Substitutions in a nanobody designed against RsmD

The starting design is a nanobody modelled against the 16S rRNA methyltransferase RsmD from Verrucomicrobiota.

Target: MRITGGQARGITLVTPKGDATRPATDGMREAVFSSLGPRVNEAHFLDLFAGSGAYGLEALSRGASSGTWVERNGRAAGCIKKNIAAVGKSLRRELIDSNVVMADALTLPWSKPMLPDLVFIDPPYDIILEVHERLFSGLAKLLAAHPDPWIVFEMPGEIELAPEGWELVKRLGKGARQPSVRFYRRAT

Starting nanobody: QVQLQESGGGLVQAGGSLRLSCAASGSTFGIRIMGWYRQAPGKLRELVAAITRSGGAKYADSVKGRFTISRDNAKNTVYLQMNSLKAEDTAVYYCNALRNVGFDYAEYWGQGTQVTVSS

Both chains are numbered sequentially, without an antibody numbering scheme. In CDR1, R32 forms a salt bridge with target D117, and I33 rests on target H146 and P147. CDR2 also covers that proline, while its R53 pairs with target E42. CDR3 reaches target H44, D97, P113 and L115. All structures and binding outcomes here are computed, and none has been checked by experiment. Each mutant is compared with the parent sequence, the best design up to that point.

R32L is predicted to bind far more weakly. The arginine pairs with target D117 and hydrogen-bonds to the backbone of target L115. Leucine can do neither, which may explain why the mutant has no reliable pose.

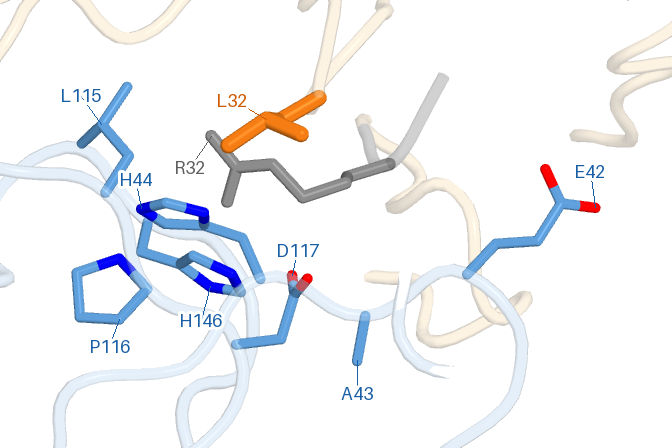
R32L near target H44, L115 and D117, with the old side chain gray, the new one orange and target residues blue. Here and below, any dashes link polar atoms that lie close in one sampled model; the text goes by what most predictions agree on, which may be fewer bonds.

A50Y+G102M also brings a large drop in predicted binding. In the parent, A50 lies against target P147 and the G102 backbone hydrogen-bonds to target D97. The mutant cannot be placed with confidence; added bulk at either position could be responsible.

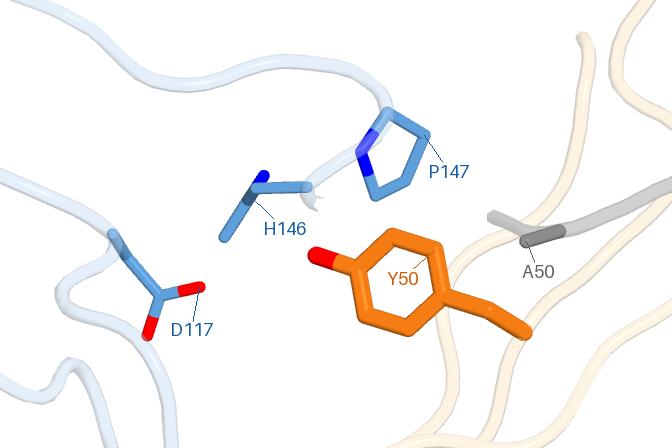
A50Y beside target D117, H146 and P147.

With N100D+G102D, predicted binding is again much weaker. N100 normally hydrogen-bonds to target S65 and S66, and G102 to target D97. No dependable pose emerges, perhaps because new negative charges sit poorly near that aspartate.

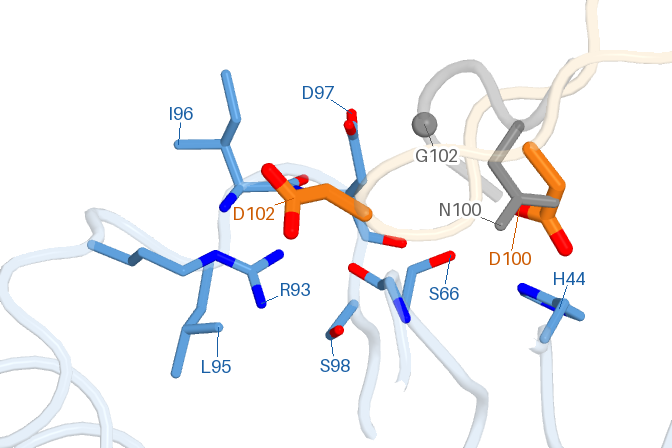
N100D+G102D laid onto the parent's pose, near target H44, S65, S66 and D97.

G102Y is predicted to bind about as tightly as the parent. The backbone bond to target D97 disappears, and tyrosine only grazes target N99 and M114. The nanobody shifts, losing the R32 salt bridge but bringing N100 against target L115 and F103 against target P109. Gains and losses seem to cancel, and the parent stays.

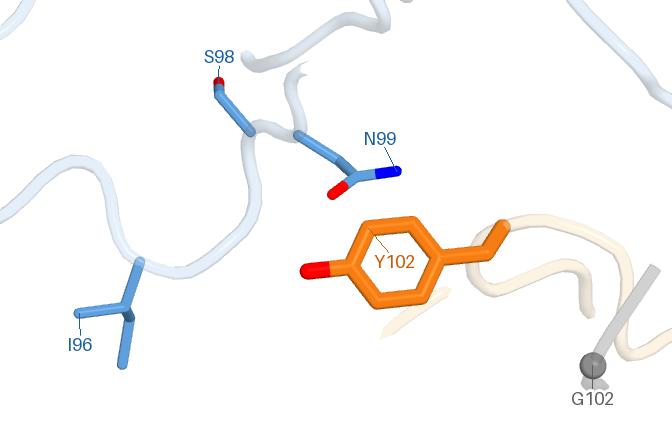
G102Y near target I96, S98 and N99, with the old binder laid onto the new pose.

F29R+I51V leaves predicted binding essentially unchanged. Position 29 trades contact with target E42 and S65 for packing on target I96 and a salt bridge to target D97. Position 51 remains marginal at target P147, and S54 leaves target R39. Neither substitution is kept.

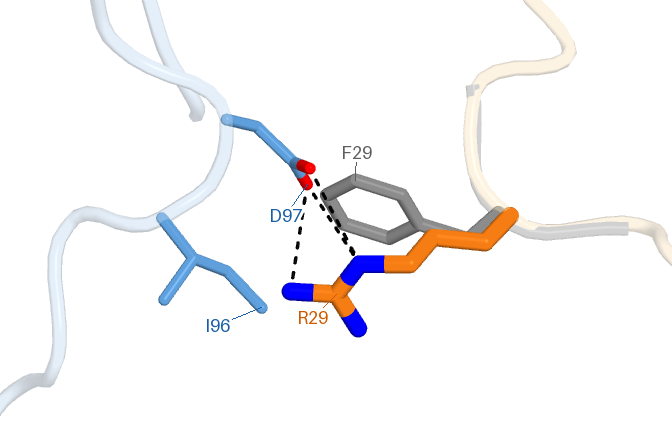
F29R near target I96 and D97, with the old binder laid onto the new pose.

G56A is predicted to bind more weakly. Glycine skims target P147 and D148, and alanine makes similarly faint contact with target R39 and D148. Although D104 gains a backbone bond to target P113, the nanobody's K58 now lies near target R186, a possible source of repulsion.

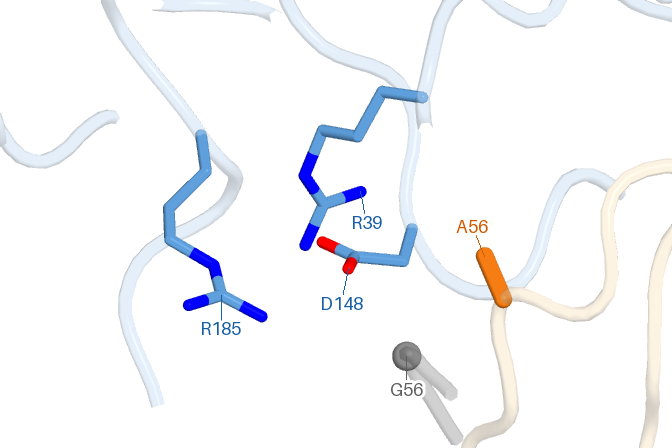
G56A among target R39, D148 and R185.

A57T+K58G is predicted to bind more tightly and becomes the parent sequence. Threonine hardly touches the target, and glycine gives up the lysine's packing on target P147. The gains lie elsewhere: I33 meets target L115, S54 moves from target R39 to A43, and N100 bonds to the backbone of target M114. Removing the lysine may let the nanobody settle better, but the two substitutions cannot be separated.

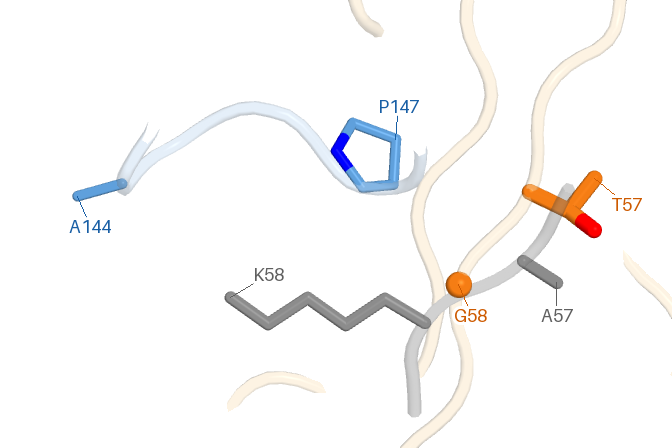
A57T+K58G near target A144 and P147.

For A50P+G56D, the prediction is far weaker binding, with no credible pose. Both original residues lie by target P147. Proline could distort the strand at position 50, while aspartate at 56 could repel target D148.

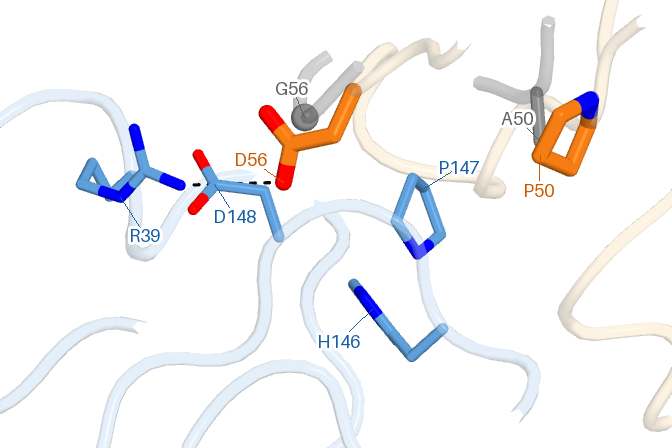
A50P+G56D near target R39, H146, P147 and D148.

A50Y+T52P is likewise predicted to bind much more weakly. The parent's A50 and T52 together cover target P147, with T52 also touching target H146, and the mutant finds no trustworthy placement. Both mutants carrying A50Y fare badly, suggesting limited room, though it is never tested alone.

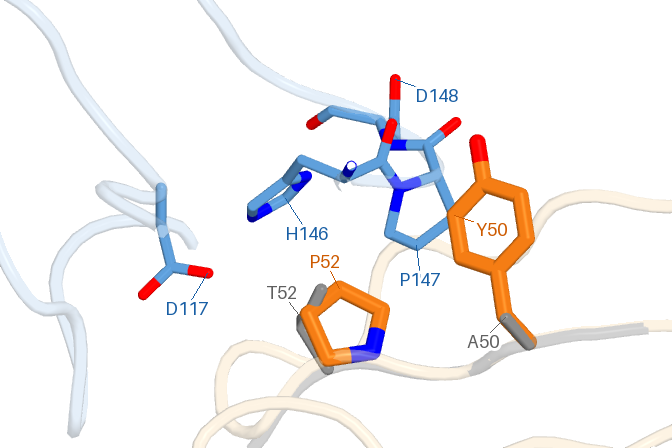
A50Y+T52P laid onto the parent's pose, near target D117, H146 and P147.

I33M sharply weakens predicted binding. Isoleucine spans target L115, H146 and P147, whereas methionine keeps only L115. T52 gains a bond to target D117, but N100 loses its bond to target M114 and Y105 leaves target L115. The branched shape apparently fills this spot better than a flexible chain of similar hydrophobicity.

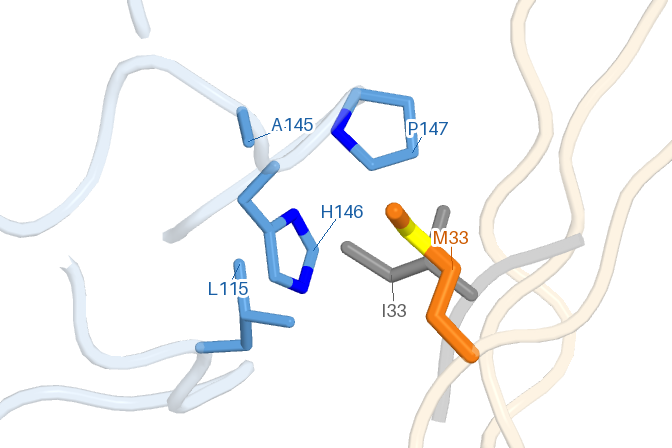
I33M beside target L115, H146 and P147.

R32N+Y105F is predicted to bind more weakly. In this parent, R32 pairs with target D117, lies on target H44 and hydrogen-bonds to target S65 and the E42 backbone. The shorter asparagine manages only a bond to the backbone of target L115. Phenylalanine preserves the tyrosine's packing on target P113 and L115, making position 32 the likelier cause.

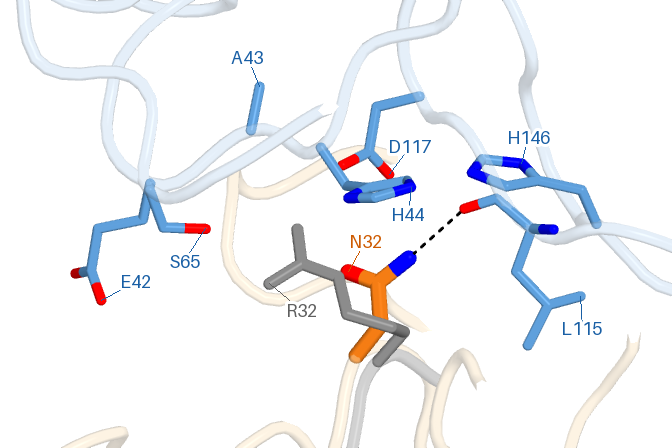
R32N among target E42, H44, S65, L115 and D117.

Predicted binding also falls with G56I. Unlike glycine, isoleucine packs against target D117, H146 and D148, but R53 loses its salt bridge to target E42 and R32 its bond to that residue's backbone. New contact can evidently come at the expense of more useful interactions.

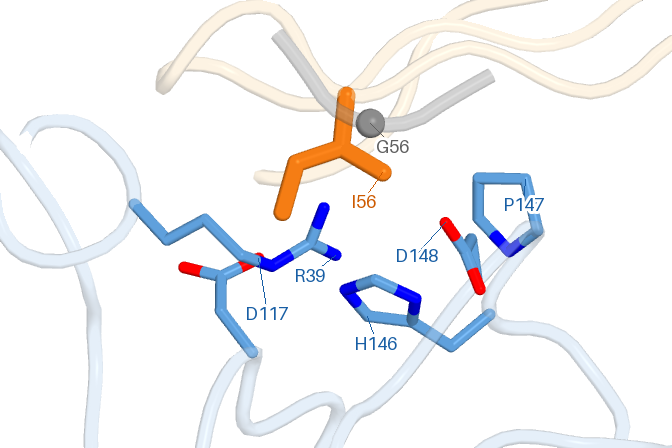
G56I near target D117, H146 and D148.

S54A is predicted to bind more tightly and is carried forward. Alanine keeps the serine's contact with target A43 and adds target D117, to which T52 now hydrogen-bonds. The serine hydroxyl had no bonding partner on the target, so removing it plausibly allows a closer fit at little cost.

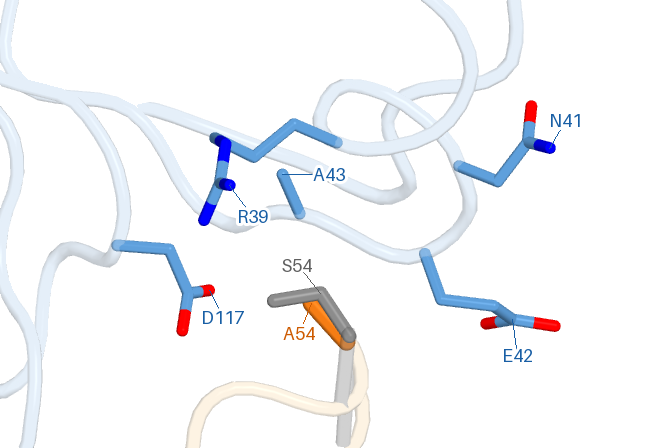
S54A near target E42, A43 and D117.

R32Y gives far weaker predicted binding and no convincing pose. Tyrosine cannot form the salt bridge to target D117, and its rigid ring is unlikely to reproduce the bonds to target E42 and S65. Leucine, asparagine and tyrosine all seem to lack arginine's combination of reach, charge and hydrogen-bond donors.

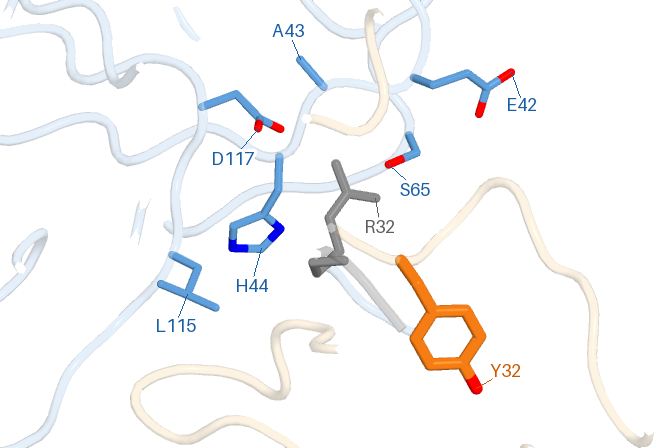
R32Y among target E42, H44, S65 and D117.

F29Y+N100I is predicted to bind more tightly, making it the new parent sequence. F29 by now rests against target D97, and the added hydroxyl turns that contact into a hydrogen bond. Isoleucine extends position 100's packing from target L115 to M114, suiting these nonpolar neighbours. R32 exchanges its bonds to target E42 and S65 for target H44 and the M114 backbone, and framework N73 bonds to target E42. Either substitution, or both, may supply the gain.

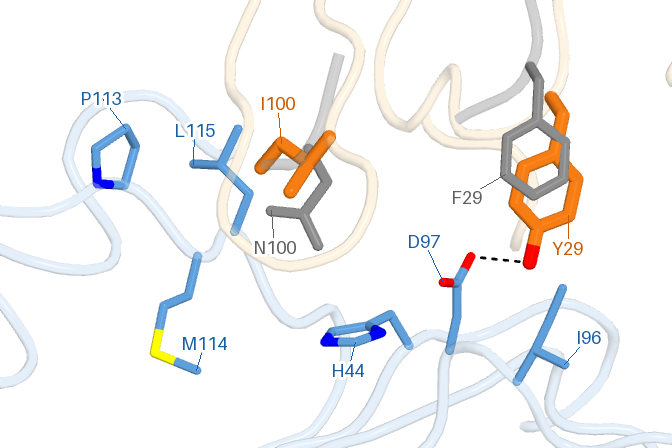
F29Y+N100I near target D97, M114 and L115.

G56A+Y105W is predicted to bind more weakly. Tryptophan sits on target P113 as tyrosine did, and alanine remains peripheral. Y29 gains bonds to the target backbone, but I33 loses target H146, A50 loses target P147 and R32 loses its bond to target M114. G56A was unfavorable alone, so tryptophan need not be at fault.

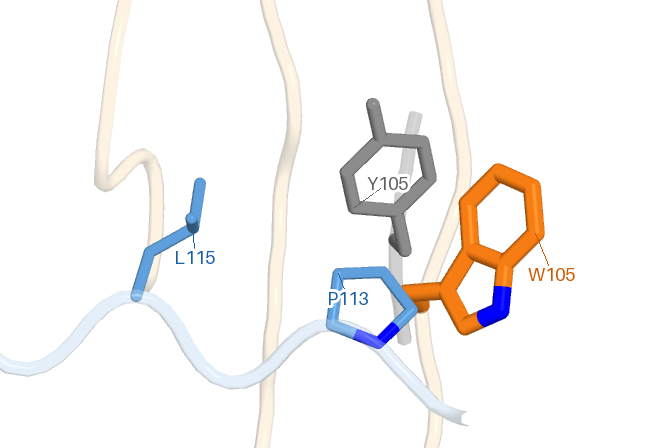
Y105W beside target P113 and L115.

G56S lowers predicted binding as well. Serine only brushes target R39, P147 and D148, while A50 loses target P147 and N73 its bond to target E42. Every replacement at 56 accompanies a decline, perhaps because the loop needs glycine's backbone freedom; the local contacts alone do not explain it.

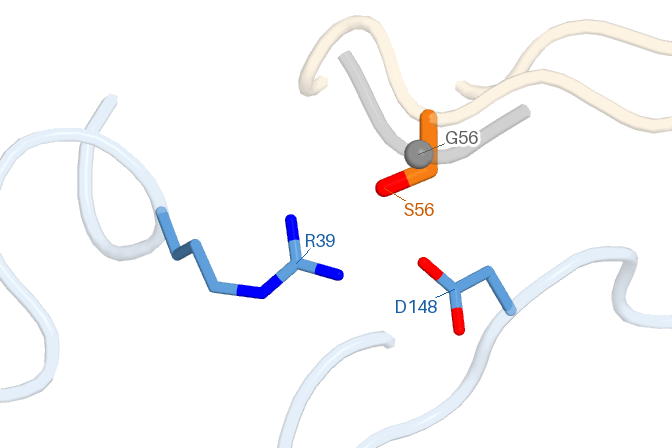
G56S near target R39 and D148.

The best design carries F29Y+S54A+A57T+K58G+N100I. It has a confidently modelled interface and is predicted to bind far more tightly than the starting nanobody.

Best design: QVQLQESGGGLVQAGGSLRLSCAASGSTYGIRIMGWYRQAPGKLRELVAAITRAGGTGYADSVKGRFTISRDNAKNTVYLQMNSLKAEDTAVYYCNALRIVGFDYAEYWGQGTQVTVSS

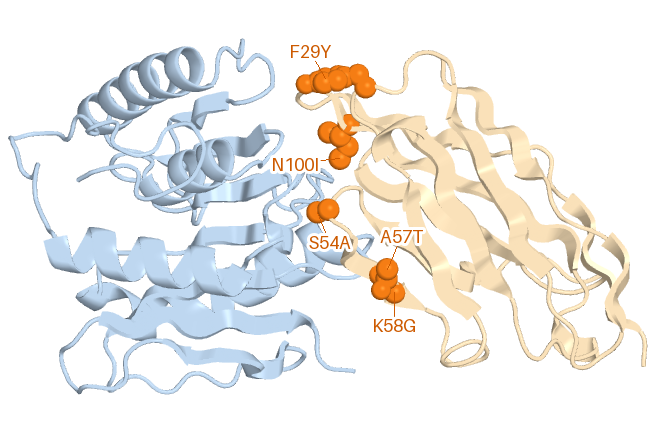
The whole final complex, with the target pale blue, the nanobody pale orange and side chains that differ from the start as orange spheres.

The predictions favor a binder that covers target P113, M114, L115 and P147 with well-fitting, largely nonpolar side chains: branched isoleucine at 33, alanine at 50, L98 and I100 against target L115, and an aromatic ring at 105. Around these, they favor hydrogen-bond donors facing the target's acids, with Y29 at D97, T52 at D117, and R53 and N73 at E42. Arginine is preferred at 32, where it ends up bonding to target H44 and the M114 backbone.

In CDR2, the models favor small residues: alanine at 54, glycine at 56, and glycine at 58 together with threonine at 57. They argue against replacing R32, I33 or G56 and, less certainly because these changes came in pairs, against bulk at 50, prolines at 50 or 52, and aspartates at 100 and 102.